An arginine projects from a helix of the Class II flagellar assembly regulator of Rhizobiaceae, at the edge of a patch of leucines and alanines. The starting nanobody meets this arginine with its CDR1 loop and spreads all three CDRs over the patch. The structures and binding effects described here all come from computation, and none has been measured.

Target sequence: MQGSVMQETGSAPERTGMDIVNELIVALVTASNDVETLERQDARRLIEAAIRQIGDLQAQQGVGDDGAATALERVASDLERLTPDALQRELRHGADILRRLQPTIDPEPVLPAHQPDGGDGGNY

Starting nanobody: EVQLVESGGGLVQAGGSLRLSCAASGFRLVYVSVYWYRQAPGKEREWVAAIDLLGTTQYADSVKGRFTISRDNSKNTVYLQMNSLKPEDTAVYYCNVYIFPGGGPGDQYWGQGTQVTVSS

Predicted starting complex, target first:
């Protein structure tokens, strides 16, 4: 039944699993560019979200953990002690892991940038 | 603790303008997409506008050309500029975010809402 609360409240953009992962990647990169003002609780939330999304993507793909989530779990547990430079590297590392785990967009040879809600952002 | 507080509502005559604010504390809005919704008496809550982390905006058809969503990251605040108001815009307006990982009920936050009343 497609009568969900969000559909009842109008034509809100749908939040797919791919959109959530893309938003998290952008958030991790954004935070990494501003580590001097980034609060540690926000950094923790971002790293923990990355760990969860990595696990979800690995489960969807039927692959085992290759150590990526475990490495980030250590970051989360030691986060208060990281220097800003180390925090920057770990936030970027989380973003890179998520990029590698995203389902490959089946590449039509599509050259120009498509709008984010265009065809190359389809069901992945 | 994460809180969202809407303000800027009030009584305005048709054709008038209001600017709503959604101020966040306990989390930086720069990391999330922000949504505006409204709920008129006796109706279901409906989506109005959204702005994503990159600044891309989207609007419900009923408000396109009249409403503009914007973001001021230095103030941790999102705005909804409402022009050419109509009586049909009368509603309580809410801002909404999903704090990571998103999608679940525990990851969603709403403000208390601000009343907009448009008299004809």

Residues are numbered sequentially along each chain, without an antibody scheme, which makes the target's arginine R45. Each candidate is built from the parent sequence, the best design so far, and compared with it.

## Proline at position 33

What happens with S33→P, T56→A and Q108→N? The binder's S33 hydrogen-bonds to target E23, while T56 and Q108 make no consistent contact.

This candidate is a poorer predicted binder, and its position on the target is uncertain. Proline lacks serine's hydroxyl and constrains the backbone, making it the likeliest culprit, though the other mutations could contribute.

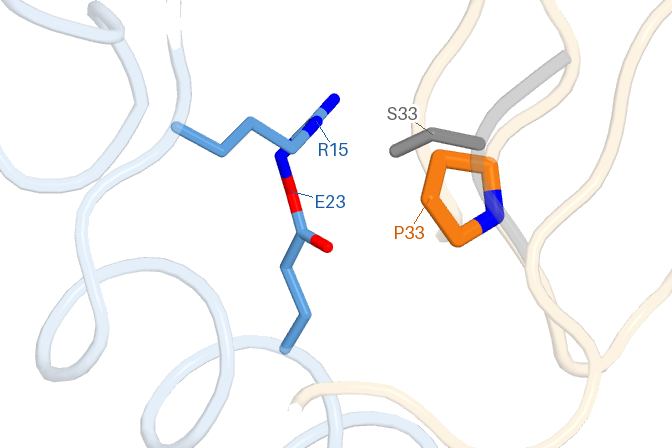
S33→P near target R15 and E23, with the old side chain gray, the new one orange and target residues blue. Dashes in these pictures mark polar contacts in a single prediction; the description keeps to bonds found in a majority of the models.

## Tyrosine and arginine at the patch

The binder's L53 rests against target E23, V26 and A27, and its F100 against target L24, L46 and A49. How do L53→Y and F100→R fare?

They are expected to reduce affinity greatly, and no reliable binding arrangement emerges. Arginine probably brings a charge onto a nonpolar surface, and tyrosine may be too bulky for leucine's place.

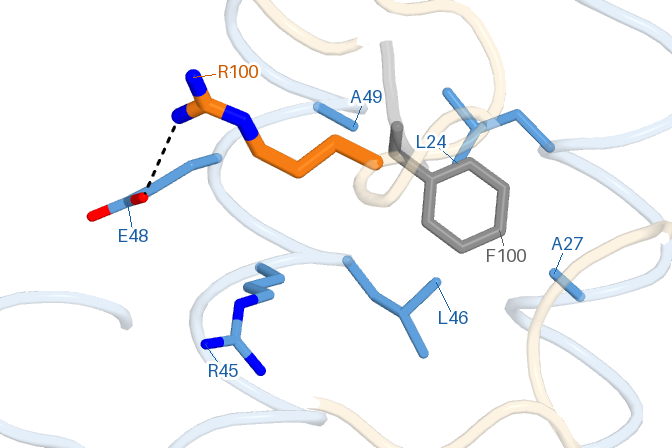
F100→R among target L24, A27, R45, L46, E48 and A49.

## An aliphatic residue in each loop

What about R28→I, L53→I and Y98→L? In the binder, R28 grazes target D42, L53 covers target E23, V26 and A27, and Y98 lies against target R15.

The result is a poorer predicted binder with no clear placement, so the starting design remains the parent sequence. Losing the aromatic ring beside R15 may matter, but the three effects cannot be separated.

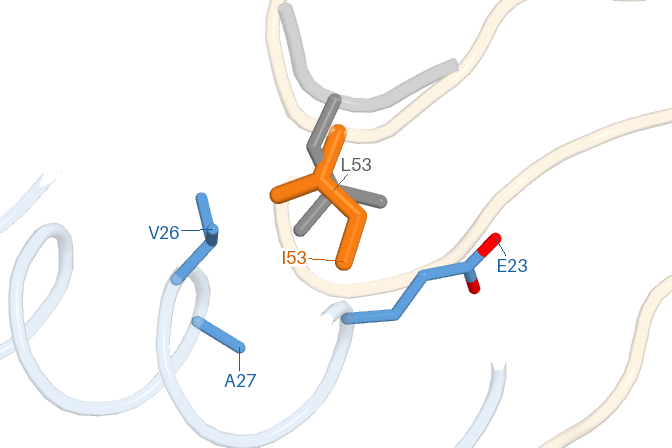
L53→I beside target E23, V26 and A27.

## One arginine and two tyrosines

The binder's V30 brushes target T30, F100 sits on target L24, L46 and A49, and P105 has no regular partner. What follows from V30→R, F100→Y and P105→Y?

Together they are expected to enhance affinity, and all three are carried forward. The nanobody shifts, its R30 forms a salt bridge with target D34, and its unchanged Y31 gains a hydrogen bond to the same aspartate. Y100 keeps phenylalanine's contacts, while Y105 makes no lasting one. The new polar bonds to D34 offer the most plausible explanation.

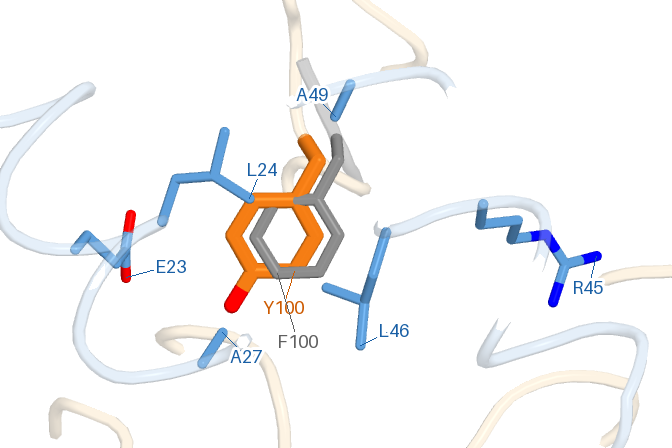
F100→Y with target E23, L24, A27, R45, L46 and A49.

## Rearranging charge in CDR1

How does the new parent sequence respond to R28→E, S33→R and P101→I? Its R28 now leans on target D42, S33 hydrogen-bonds to target E23, and P101 skims target I20.

This is a far poorer predicted binder, without a dependable modelled complex. Glutamate may be repelled by D42. Arginine could in principle pair with E23, but it may not fit where a small serine sits.

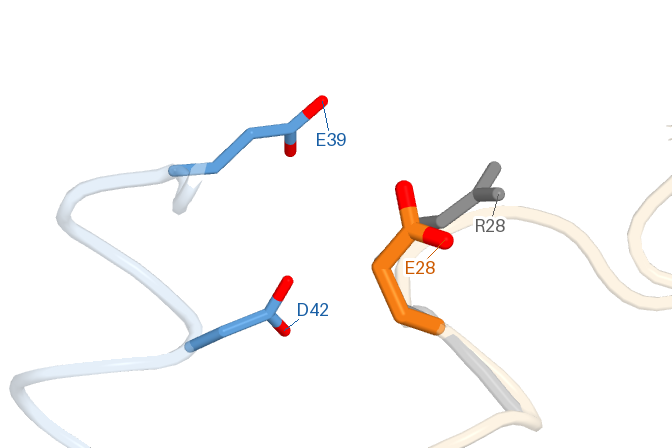
R28→E overlaid on the parent's pose, near target E39 and D42.

## Positions 26, 28 and 100

The binder's G26 makes a backbone hydrogen bond to target R45, R28 contacts target D42, and Y100 covers target L24, L46 and A49. Where do G26→I, R28→F and Y100→R lead?

They are expected to reduce affinity sharply, leaving the binding geometry unresolved. Both candidates with arginine at 100 fare badly, which suggests that the patch disfavors charge, although neither tests that mutation alone.

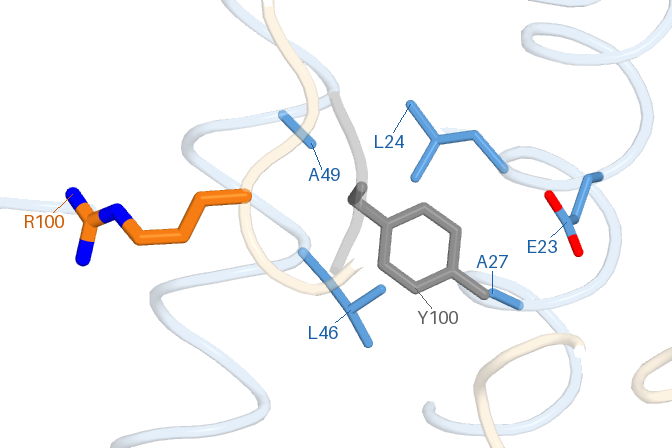
Y100→R overlaid on the parent's pose, with target L24, L46 and A49.

## Lysine at position 31

What do Y31→K, Y35→L and L53→V do? The binder's Y31 nestles against target T30, A31 and L38 while bonding to D34. Its Y35 just reaches target R15, and L53 touches target V26 and A27.

The candidate is a much poorer predicted binder and cannot be placed with confidence. A flexible lysine probably cannot replace the broad ring at 31, and valine offers less reach than leucine.

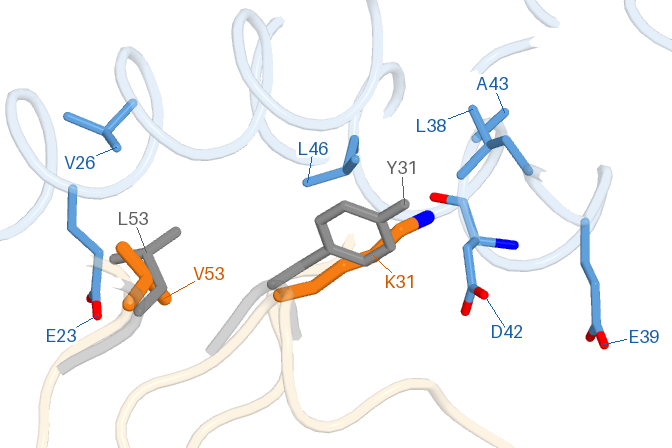
Y31→K and L53→V overlaid on the parent's pose, near target V26, L38, D42 and L46.

## Three polar side chains

The binder's R28 meets target D42, Y31 meets target T30, A31, D34 and L38, and L53 meets target V26 and A27. What is the effect of R28→Q, Y31→E and L53→S?

A large drop in affinity is expected, and no convincing pose is found. Two nonpolar contact surfaces give way to polar groups, and glutamate at 31 would likely sit unfavorably close to the target's aspartates.

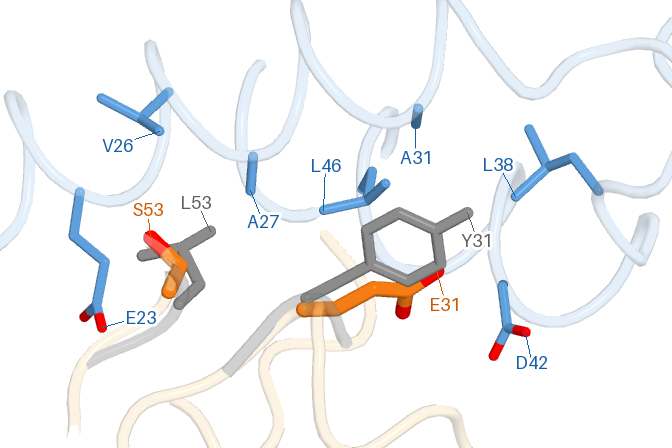
Y31→E and L53→S overlaid on the parent's pose, near target V26, A27, A31 and L38.

## Exchanging two aromatic rings

How do F27→D and Y100→L compare with the parent sequence? There, F27 lightly touches target D42 and R45, and Y100 lies across target L24, L46 and A49.

They give a far poorer predicted binder whose orientation is uncertain. Leucine is nonpolar, so hydrophobicity alone may be insufficient at 100. Alternatively, aspartate at 27 may disturb CDR1 or repel D42.

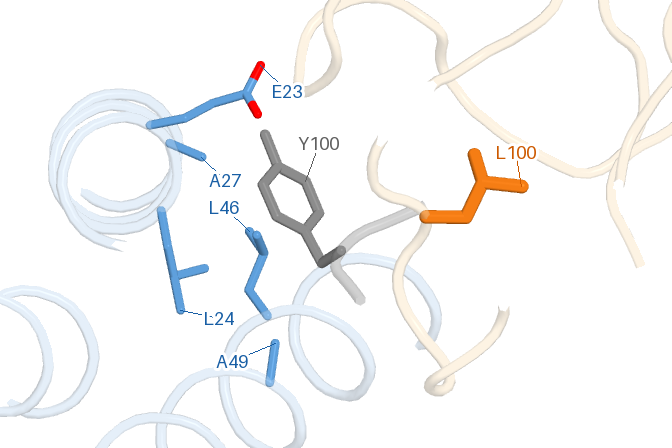
Y100→L overlaid on the parent's pose, beside target L24, A27, L46 and A49.

## Positions 30, 31 and 102

The binder's R30 and Y31 both bond to target D34, with Y31 also covering target T30, A31 and L38. Its G102 brushes target R52 and Q53. What comes of R30→F, Y31→G and G102→D?

The set is expected to reduce affinity substantially, and no trustworthy arrangement results. Neither new CDR1 residue has a side chain able to bond to D34, and glycine presumably leaves a gap in place of the ring.

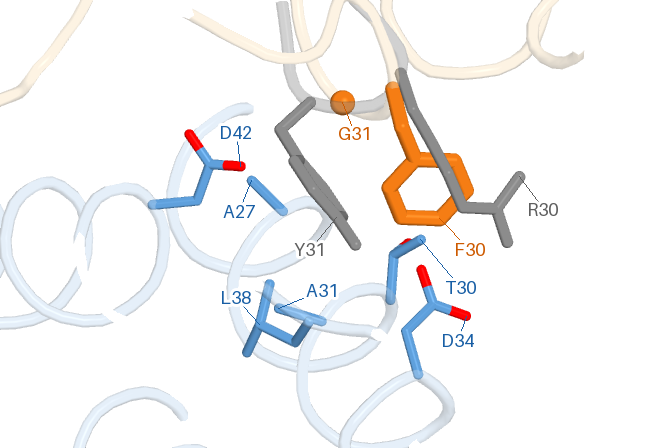
Y31→G and R30→F overlaid on the parent's pose, with target T30, A31, D34 and L38.

## Tyrosine, asparagine and lysine

What if the mutations are R28→Y, S33→N and Y98→K? These binder positions respectively rest on target D42, hydrogen-bond to target E23 and lie against target R15.

This candidate is a much poorer predicted binder, with no well-defined placement. Lysine would bring positive charge toward R15, and asparagine may not reproduce serine's short hydrogen-bonding reach. Every replacement of S33 so far accompanies a setback, always alongside other mutations.

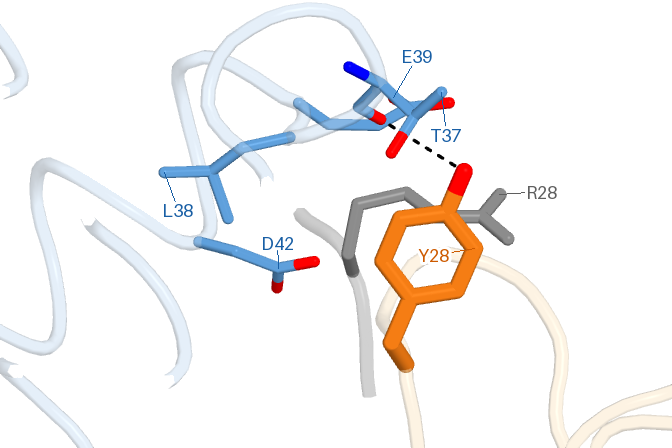
R28→Y near target T37, L38, E39 and D42.

## Two glycines and a phenylalanine

The backbone of binder G26 bonds to target R45, F27 grazes target D42 and R45, and G103 grazes target Q53 and D56. How do G26→P, F27→N and G103→E play out?

They are expected to reduce affinity. In a shifted pose, N27 hydrogen-bonds to target R45, but P26 only brushes target Q41 and E103 finds no stable partner. The new bond apparently fails to make up for the lost backbone bond or the glycines' flexibility.

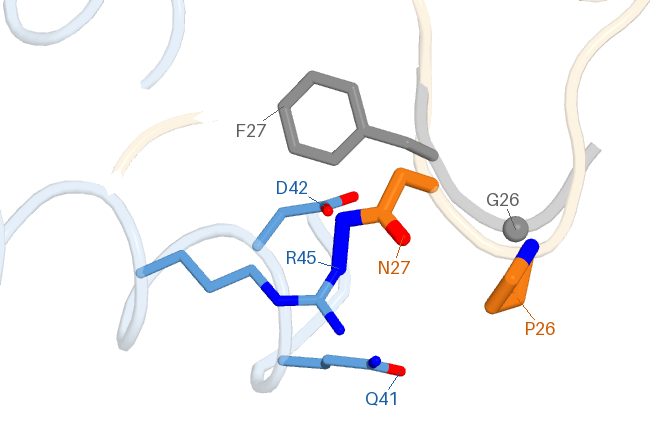
F27→N and G26→P beside target Q41, D42 and R45.

## More nonpolar surface

What do Y31→F, V32→I and G102→V change? The binder's Y31 contacts target T30, A31 and L38 and bonds to D34, V32 has no persistent contact, and G102 skims target R52 and Q53.

The outcome is a poorer predicted binder. As the nanobody moves, F31 spreads over target A27, T30, A31, L38, D42 and L46, I32 just reaches target E23, and V102 leans on target R45. Phenylalanine cannot hydrogen-bond to D34, hinting that tyrosine's hydroxyl is worth more than the added packing.

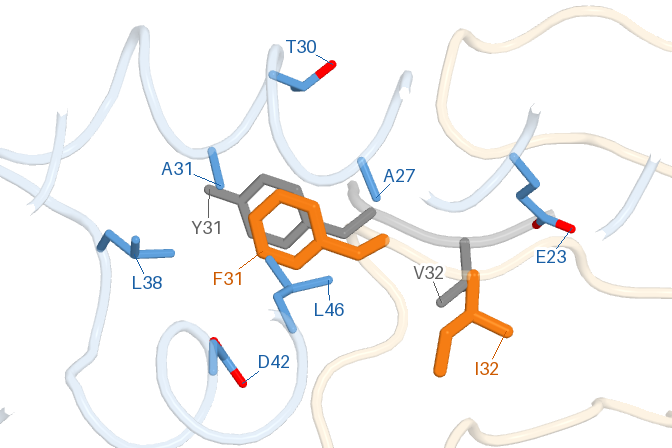
Y31→F and V32→I among target E23, A27, T30, A31, L38, D42 and L46.

## Positions 53, 101 and 106

The binder's L53 sits on target V26 and A27, P101 lightly touches target I20, and G106 has no regular contact. What results from L53→I, P101→D and G106→L?

This candidate is a better predicted binder and becomes the parent sequence. The pose shifts, with I53 covering target E23, V26, A27 and T30, D101 forming a salt bridge with target R45, and L106 brushing target R15 and I20. Binder R30 and Y31 gain packing against target T30 and D34 respectively, and Y100 adds a backbone hydrogen bond to R45.

Charge pairing with R45 is a likely contributor. L53→I also appears in an earlier, rejected candidate, a reminder that a group's outcome does not settle the value of each member.

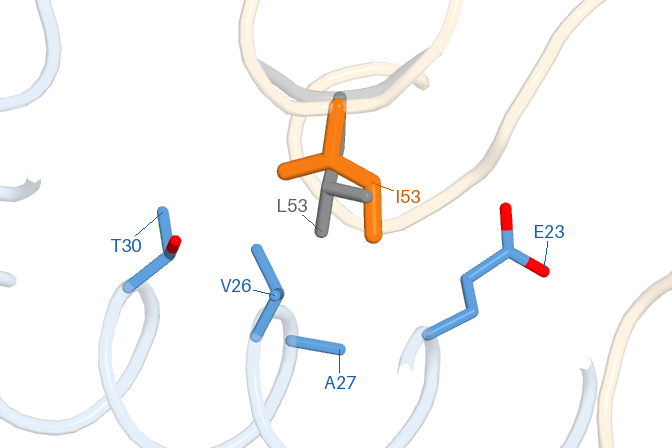
L53→I with target E23, V26, A27 and T30, the earlier binder overlaid on the new pose.

## Serine and tyrosine in CDR1

What happens with R28→S and V32→Y? The binder's R28 lies against target D42, while V32 has no steady partner.

The pair is expected to enhance affinity, and both mutations are kept. S28 makes a backbone hydrogen bond to target D42, and Y32 grazes target R45 and L46. Elsewhere, binder Y31 gains contact with target L46, and G103 gains a backbone bond to target R52. The loops may simply seat better, since neither new side chain makes an extensive contact itself.

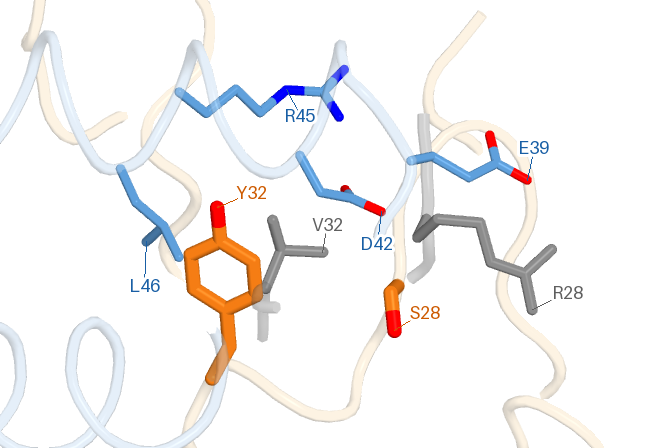
R28→S and V32→Y near target E39, D42, R45 and L46.

## Histidine at position 31

The binder's Y31 now spans target T30, A31, D34, L38, D42 and L46, still bonding to D34. Its I99 skims target R45, and G103 makes backbone bonds to target E48 and R52. How do Y31→H, I99→Y and G103→L fare?

They yield a far poorer predicted binder and are discarded. In the altered pose, H31 retains only target A31, D42 and L46, Y99 rests on target R45, and L103 keeps just the bond to R52. Binder R30 trades packing on target T30 for a hydrogen bond to T37, and D101 loses its salt bridge. Histidine probably lacks tyrosine's reach, while Y99 may crowd D101 away from R45.

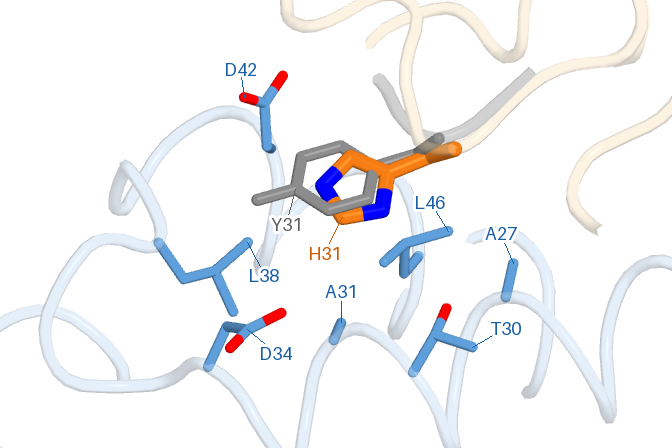
Y31→H among target A27, T30, A31, D34, L38, D42 and L46.

## What the target asks of a binder

The best design is the candidate that adds R28→S and V32→Y to the earlier V30→R, F100→Y, P105→Y, L53→I, P101→D and G106→L. It is a far better predicted binder than the starting nanobody, and its interface is modelled with confidence.

Final sequence: EVQLVESGGGLVQAGGSLRLSCAASGFSLRYYSVYWYRQAPGKEREWVAAIDILGTTQYADSVKGRFTISRDNSKNTVYLQMNSLKPEDTAVYYCNVYIYDGGGYLDQYWGQGTQVTVSS

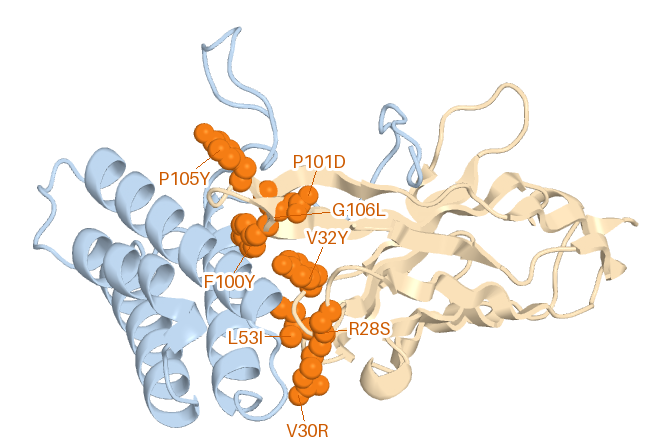
The whole final complex, with the target pale blue, the binder pale orange and side chains that differ from the start as orange spheres.

Because mutations always come in groups, preferences at single positions are inferences. The predictions favor a core of tyrosine at binder position 31, packing around target A31 and L38 while bonding to D34, an aromatic ring at 100 over target L24 and A49, and isoleucine or leucine at 53 against target V26 and A27. Binder L54 adds contact with V26, while W47 and Q58 rest on the target loop around P13.

Around that core, they favor matched polar partners: arginine at 30 for target D34, aspartate at 101 for target R45, and serine at 33 for target E23. Small residues at 26, 28 and 103 make backbone bonds to target R45, D42, and E48 and R52 respectively, and binder Y105 ends up packing against and bonding to R52.

The predictions argue against charged residues in place of the rings at 31 and 100, against giving up the hydroxyl at 31, and against bulk or proline where a glycine or serine already makes a hydrogen bond.